# Editing a minibinder against a Naegleria DUF4149 protein

The target is a DUF4149 domain-containing protein from Naegleria.

Target sequence: MTIKPYVFTAGAVSALGFALHVSLGGKHIVTPLLKKHEEKQLNERVVNLLHACWHITSLSLAASTAVLLSYALGRDYLMGKSIKLTPELIEFVSELNLGAALVVLDFSLFGVVDQEKEANLETKQVVLHRLTRFPQWMAFGVIGLLPLIEKK

Starting binder: SKEILKFFLKLMLAMLKEKKNNDGYSDYYDFDDEQKEALEKAFEELNEAIEDGDDSTLLEAVIKIIIFFFFF

In silico complex, binder last:
Amino acid sequence: MTIKPYVFTAGAVSALGFALHVSLGGKHIVTPLLKKHEEKQLNERVVNLLHACWHITSLSLAASTAVLLSYALGRDYLMGKSIKLTPELIEFVSELNLGAALVVLDFSLFGVVDQEKEANLETKQVVLHRLTRFPQWMAFGVIGLLPLIEKK
Amino acid sequence: SKEILKFFLKLMLAMLKEKKNNDGYSDYYDFDDEQKEALEKAFEELNEAIEDGDDSTLLEAVIKIIIFFFFF
Repeated sequence: MTIKPYVFTAGAVSALGFALHVSLGGKHIVTPLLKKHEEKQLNERVVNLLHACWHITSLSLAASTAVLLSYALGRDYLMGKSIKLTPELIEFVSELNLGAALVVLDFSLFGVVDQEKEANLETKQVVLHRLTRFPQWMAFGVIGLLPLIEKK
Repeated sequence: SKEILKFFLKLMLAMLKEKKNNDGYSDYYDFDDEQKEALEKAFEELNEAIEDGDDSTLLEAVIKIIIFFFFF
């Protein structure tokens, strides 16, 4: 049995992303969201839907991790025999993570801007800030690109 | 291809190095001197692995960088 190292590394990065998303994301994103609701600045519909979206992302990372790691370790199936682990499934998971990278990059570049942060920055510094303020697009890019390089 | 991956990693490395140089270590990271030295070594290892490292060296270097920037 030969471990598929590029797919395994993508799975490992995805597992780290899941762990950070659940742990640090709860502290840094969900807690402030709940505070704004307590301050009556966001209603329960907005707070609950955004929190649910946060955990739909958690689910996506968990699924990527399970598929990538199981395939890299030579398993033929996931969830008993309900899901067959094929090169085509790996390519689909890779493409989903590349799509996620593009979504996060879009918000990193063009999302809401803290005007005070940028008021004193030169153009080069503004470009760097907007490319790197949400660096998760780089992690999704790594997850998506690594499996595509694996020899079949 | 592997060339596309190497280009992406070069770009990622350049952006992360410049961010560190401009912002220092962020409010979310309180690196001691040992951790700062390890981060500098991880940057150098990835740079070398991109140019002429084998696959296992490259993959190890990628994981180290991911840990520093996305764990913290």

Every structure and every change in binding described here is a computed prediction, not a measurement.

## The middle of helix 1

The first trial changes the binder's methionine 15 to glutamine, and predicted binding is worse. Met15 lies against the target's Leu131, Trp137 and Met138. Glutamine leaves Trp137 and only grazes its other neighbours. The two side chains are similar in length, so the likely problem is a polar amide in a greasy patch. The edit is dropped.

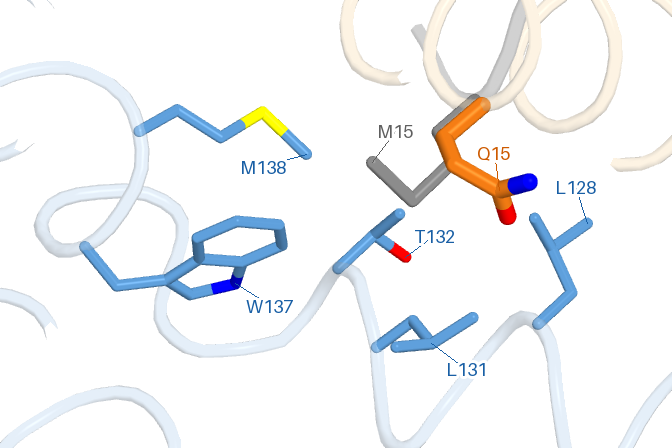
Methionine 15 to glutamine, with the old side chain in gray, the new one in orange, and target residues including Leu131, Trp137 and Met138 in blue. In every panel, a dashed line is a polar contact in that particular model; some don't hold up in repeat predictions, and the text doesn't count them.

## Helix 3 and the target's N-terminal helix

The next trial pairs leucine 59 to glutamine with phenylalanine 71 to methionine. The model says this greatly weakens the interface. Leu59 normally nestles among the target's Pro5, Tyr6, Thr9 and Leu146, while Phe71 rests on target Leu20. The variant cannot be placed reliably on the target, so either edit could be responsible, and neither is kept.

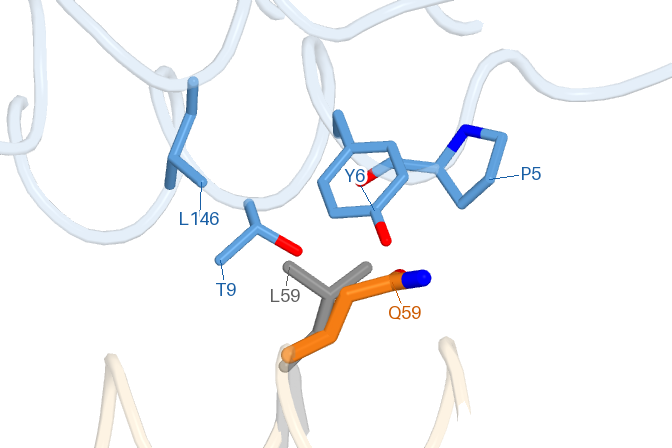
Leucine 59 to glutamine, beside the target's Pro5, Tyr6, Thr9 and Leu146.

Following aspartate 55 to serine and leucine 59 to isoleucine, predicted affinity falls far below that of the starting binder. Both positions face the target's Tyr6, to which Asp55 makes a hydrogen bond. Serine is shorter and uncharged, and isoleucine branches closer to the backbone than leucine. Either might spoil the fit, but there is no dependable bound structure to inspect.

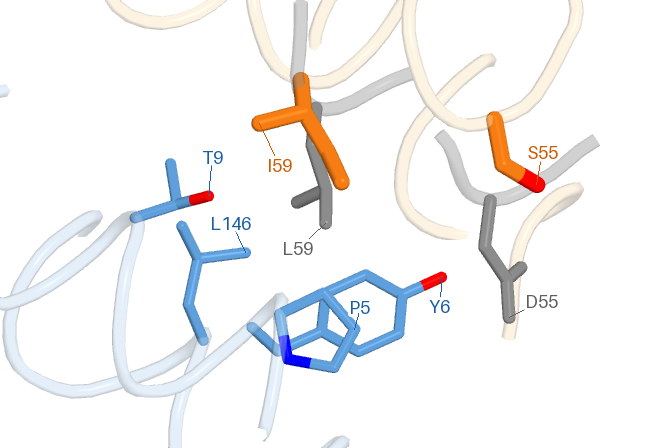
Leucine 59 to isoleucine and aspartate 55 to serine, near the target's Pro5, Tyr6, Thr9 and Leu146.

Under isoleucine 66 to threonine, computed binding is better. Both side chains touch the target's Val13, so the contacts do not explain the gain. Threonine keeps the branched shape while being smaller and more polar, which may fit more comfortably here. The Thr66 variant becomes the best design so far.

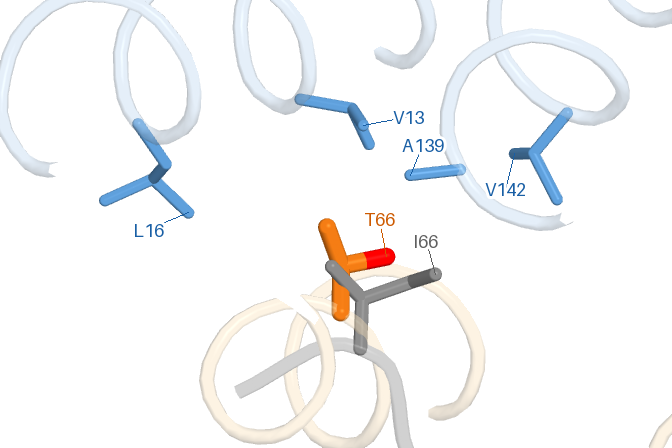
Isoleucine 66 to threonine, among the target's Val13, Leu16, Ala139 and Val142.

Next come leucine 59 to tyrosine and phenylalanine 69 to methionine, which the model says weaken the interface sharply. In the best design so far, Leu59 meets the target's Pro5, Tyr6 and Thr9, and Phe69 covers target Met138 and Ala139. One site gains a bulky ring and the other loses one. No trustworthy complex emerges to show which matters more.

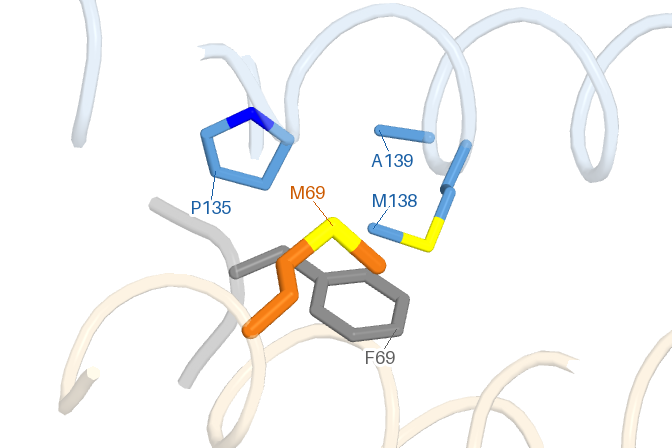
Phenylalanine 69 to methionine, next to the target's Pro135, Met138 and Ala139.

## The loop and the edges of the interface

With tyrosine 28 to glutamine and aspartate 55 to proline, predicted affinity decreases steeply against the best design so far. The binder's Tyr28, in a loop, only brushes the target's His28. Proline at 55 cannot reproduce aspartate's side-chain hydrogen bond to target Tyr6, and it constrains the backbone of helix 3. That makes it a plausible culprit, though the variant's placement is uncertain and the edits come together.

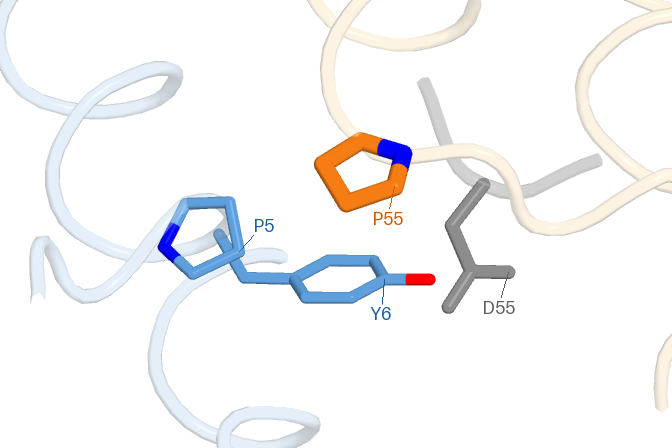
Aspartate 55 to proline near the target's Pro5 and Tyr6, with the variant laid onto the earlier design's pose.

Under methionine 12 to leucine and phenylalanine 71 to leucine, modelled binding is far worse. In helix 1, Leu12 keeps methionine's contact with target Met138 and adds Trp137, but the binder's Phe8, Met15 and Leu16 all lose Met138. At the tip of helix 3, Leu71 has no stable partner, where Phe71 reached target Leu20 and Leu24. A salt bridge from binder Glu18 to target Lys124 appears, apparently too little to offset the lost packing.

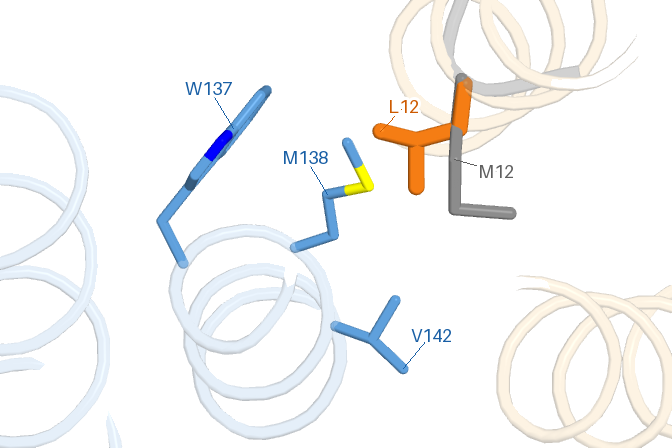
Methionine 12 to leucine, beside the target's Trp137, Met138 and Val142.

The following trial combines leucine 9 to phenylalanine with phenylalanine 71 to methionine. The model says the interface is much weaker. Leu9, in helix 1, only skims the target's Val142, and a ring there may crowd its surroundings. Met71 lacks the flat face that Phe71 offers target Leu20 and Leu24. Without a credible bound arrangement, both explanations remain guesses.

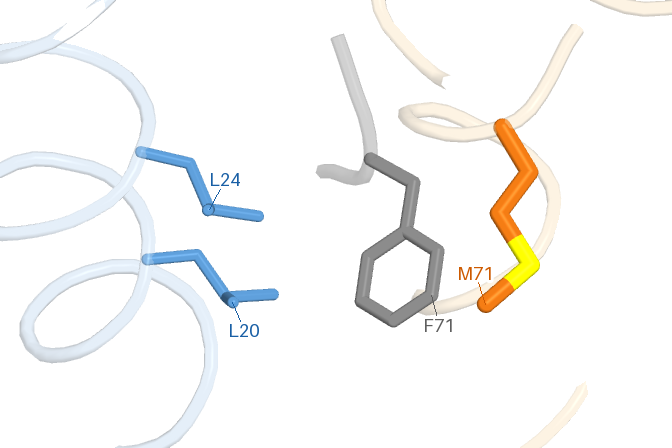
Phenylalanine 71 to methionine near the target's Leu20 and Leu24, with the variant laid onto the earlier design's pose.

After lysine 2 to tryptophan and isoleucine 63 to tryptophan, expected affinity drops heavily. Lys2, at the start of helix 1, lightly touches the target's Tyr6 and Ile149, while Ile63 in helix 3 sits against target Thr9. The largest amino acid may simply not fit at one of these sites, although the prediction settles on no clear binding mode. The Thr66 design stays in place.

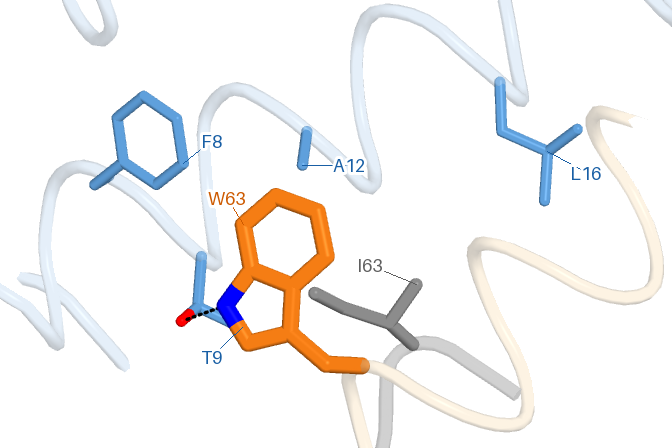
Isoleucine 63 to tryptophan, near the target's Phe8, Thr9, Ala12 and Leu16.

## The hydrophobic faces of helices 1 and 3

Under methionine 12 to serine and leucine 59 to isoleucine, predicted binding is much worse. Ser12 still touches the target's Met138, and Ile59 still meets target Pro5, Tyr6 and Thr9. Further along helix 3, however, Phe70 loses target Gly17 and Phe71 loses target Leu24. The binder's Phe8 and Tyr28 gain some contact elsewhere. Keeping the same neighbours need not mean keeping the same fit, and these edits may shift how the helices sit.

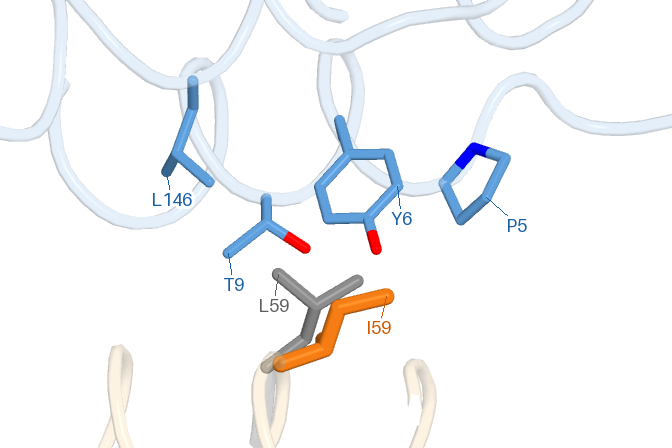
Leucine 59 to isoleucine, among the target's Pro5, Tyr6, Thr9 and Leu146.

The model says a single edit, phenylalanine 70 to methionine, weakens the interface. Phe70 spans two target helices, touching Gly17 and Leu20 on one and Ala139 on the other. Met70 keeps Leu20 and picks up Pro135, but gives up Gly17 and Ala139. The binder's Thr66 and Phe69 also lose contacts, while helix 1 gains target Val142. Glycine and alanine leave a shallow hollow, which a broad ring probably fills better than a flexible chain.

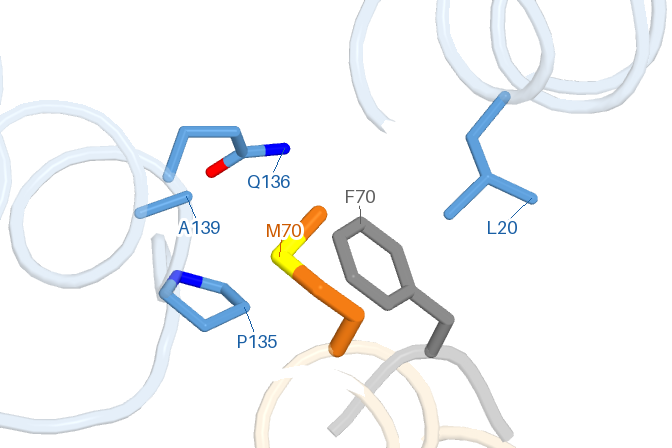
Phenylalanine 70 to methionine near the target's Leu20, Pro135, Gln136 and Ala139, with the old binder laid onto the new pose.

Following lysine 19 to arginine and phenylalanine 70 to valine, computed affinity decreases relative to the best design so far. Arg19, in helix 1, keeps lysine's contact with target Thr132 and adds Leu128. The small Val70 reaches only target Leu20, and again the binder's Thr66 and Phe69 lose Val13 and Ala139 on the target. This echoes the methionine result, though arginine's share is unknown.

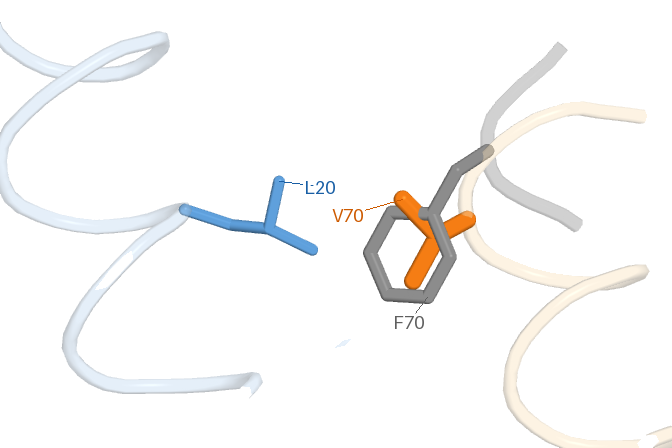
Phenylalanine 70 to valine beside the target's Leu20, with the old binder laid onto the new pose.

## The two ends of the binding face

Under leucine 5 to phenylalanine and tyrosine 28 to phenylalanine, predicted binding is better. Leu5, early in helix 1, touches the target's Leu146 and Ile149, and the larger Phe5 extends this to Val142 and Leu145. In the loop, Phe28 settles against target Pro135, where tyrosine only brushed His28. Both edits put a nonpolar ring on nonpolar surface, so either could supply the gain. Both carry forward, alongside Thr66.

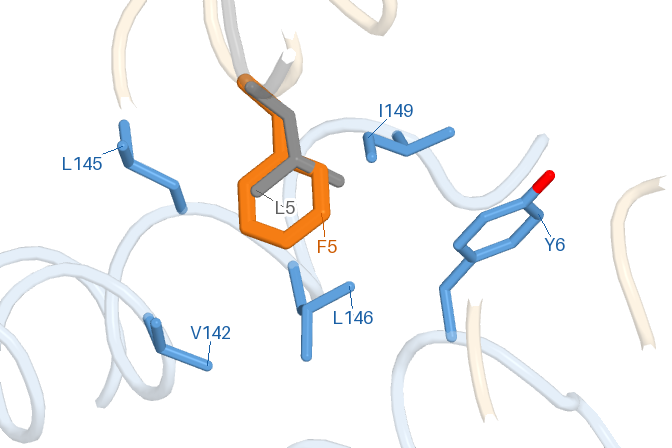
Leucine 5 to phenylalanine, among the target's Tyr6, Val142, Leu145, Leu146 and Ile149.

Next are leucine 9 to tyrosine and phenylalanine 70 to methionine, and the model says they severely weaken the interface. Leu9 has only a glancing contact with target Val142, while Phe70 covers target Gly17, Leu20 and Ala139. The variant finds no convincing position on the target. Met70 alone cost less in an earlier design, which hints that a ring at 9 adds trouble.

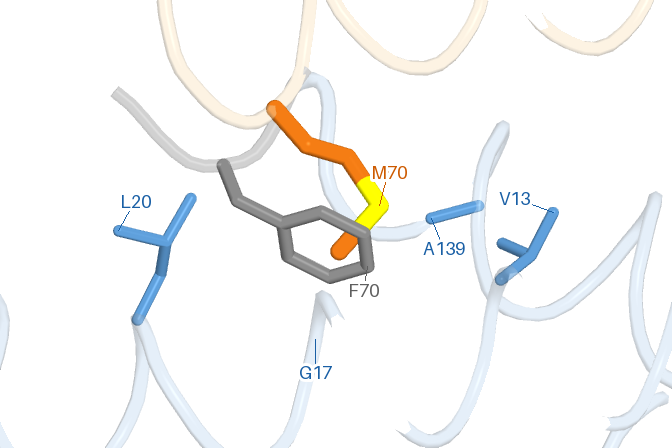
Phenylalanine 70 to methionine, near the target's Val13, Gly17, Leu20 and Ala139.

With lysine 2 to threonine and phenylalanine 70 to leucine, predicted affinity is far lower than in the best design so far. The short Thr2 hardly reaches target Ile149, which lysine lay against. Leu70, like valine, holds only target Leu20. The binder's loop suffers too: Phe28 leaves target Pro135, and Asp27 loses a salt bridge to target Lys117. Hydrophobicity alone seems insufficient at 70, though Thr2 may share the blame.

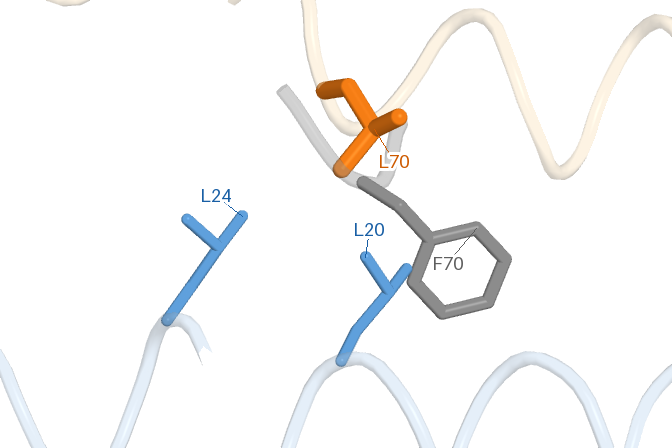
Phenylalanine 70 to leucine near the target's Leu20 and Leu24, with the old binder laid onto the new pose.

## Helix 1 along the target's C-terminal region

Under methionine 15 to isoleucine and asparagine 22 to aspartate, modelled binding is better. Met15 at this stage touches the target's Leu131 and Trp137; Ile15 keeps both and recovers Met138. Asp22 stays against target Leu128 and adds a hydrogen bond to Gln125, whose amide can donate to a carboxylate. Unlike glutamine, isoleucine keeps position 15 nonpolar, which probably suits the patch. The credit cannot be divided, and both edits join the best design so far.

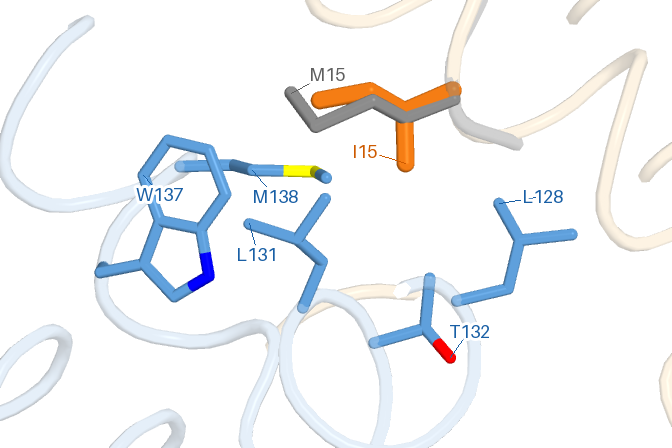
Methionine 15 to isoleucine, among the target's Leu128, Leu131, Thr132, Trp137 and Met138.

Another trial makes phenylalanine 8 to glutamate and phenylalanine 69 to isoleucine. The model says the interface is greatly weakened. Phe8 lies across the target's Trp137, Met138, Gly141 and Leu145, and Phe69 covers target Pro135, Met138 and Ala139. Burying a charge on such nonpolar surface should be costly, and isoleucine covers less than a ring. No reliable complex is available to separate these effects, and both edits are dropped.

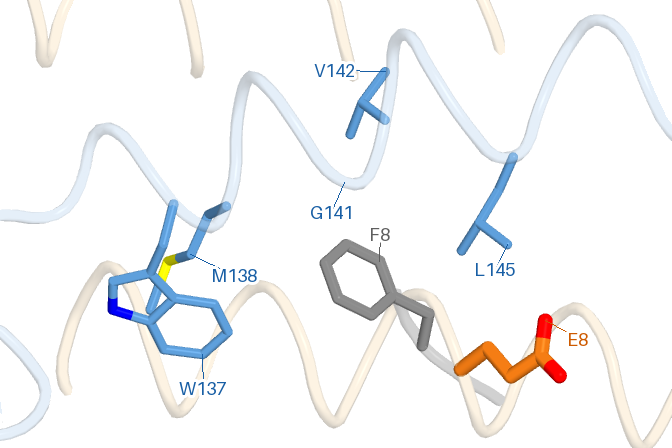
Phenylalanine 8 to glutamate near the target's Trp137, Met138, Gly141, Val142 and Leu145, with the variant laid onto the earlier design's pose.

## What this target wants

The best design overall carries Phe5, Ile15, Asp22, Phe28 and Thr66. It is predicted to bind far better than the starting binder, with a confidently modelled interface.

Final binder: SKEIFKFFLKLMLAILKEKKNDDGYSDFYDFDDEQKEALEKAFEELNEAIEDGDDSTLLEAVIKITIFFFFF

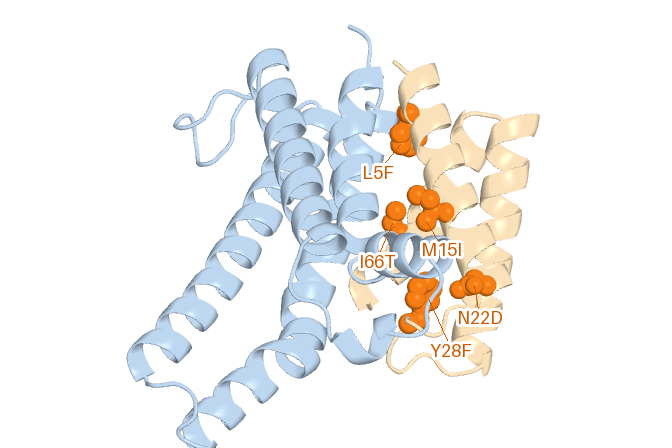
The whole final complex, with the target in pale blue, the binder in pale orange and the side chains that differ from the start as orange spheres.

The predictions favor a mostly hydrophobic face built from two binder helices. On helix 1, that means phenylalanines at 5 and 8 over the target's stretch from Trp137 to Ile149, with Met12, Ile15 and Leu16 gathered around target Met138. On helix 3, they favor Leu59 and Ile63 near target Thr9, the smaller threonine at 66, and phenylalanines at 69, 70 and 71. Phe70 has the clearest support, since replacing it alone lowers predicted binding. Phe28 arrives with an improvement but has no clear target contact in the final model.

Polar groups are favored at the rim. The binder's Asp55, Asp22 and Asp27 form hydrogen bonds with the target's Tyr6, Gln125 and His129 respectively, and binder Glu18 forms a salt bridge with target Lys124.

The predictions argue against glutamine at 15 and against trading the ring at 70 for an aliphatic chain. They also discourage polar or charged residues at 8 and 12, bulky rings at 9 and 63, and replacing Asp55, Leu59, Phe69 or Phe71. Those warnings are less certain, because each rests on edits made in pairs.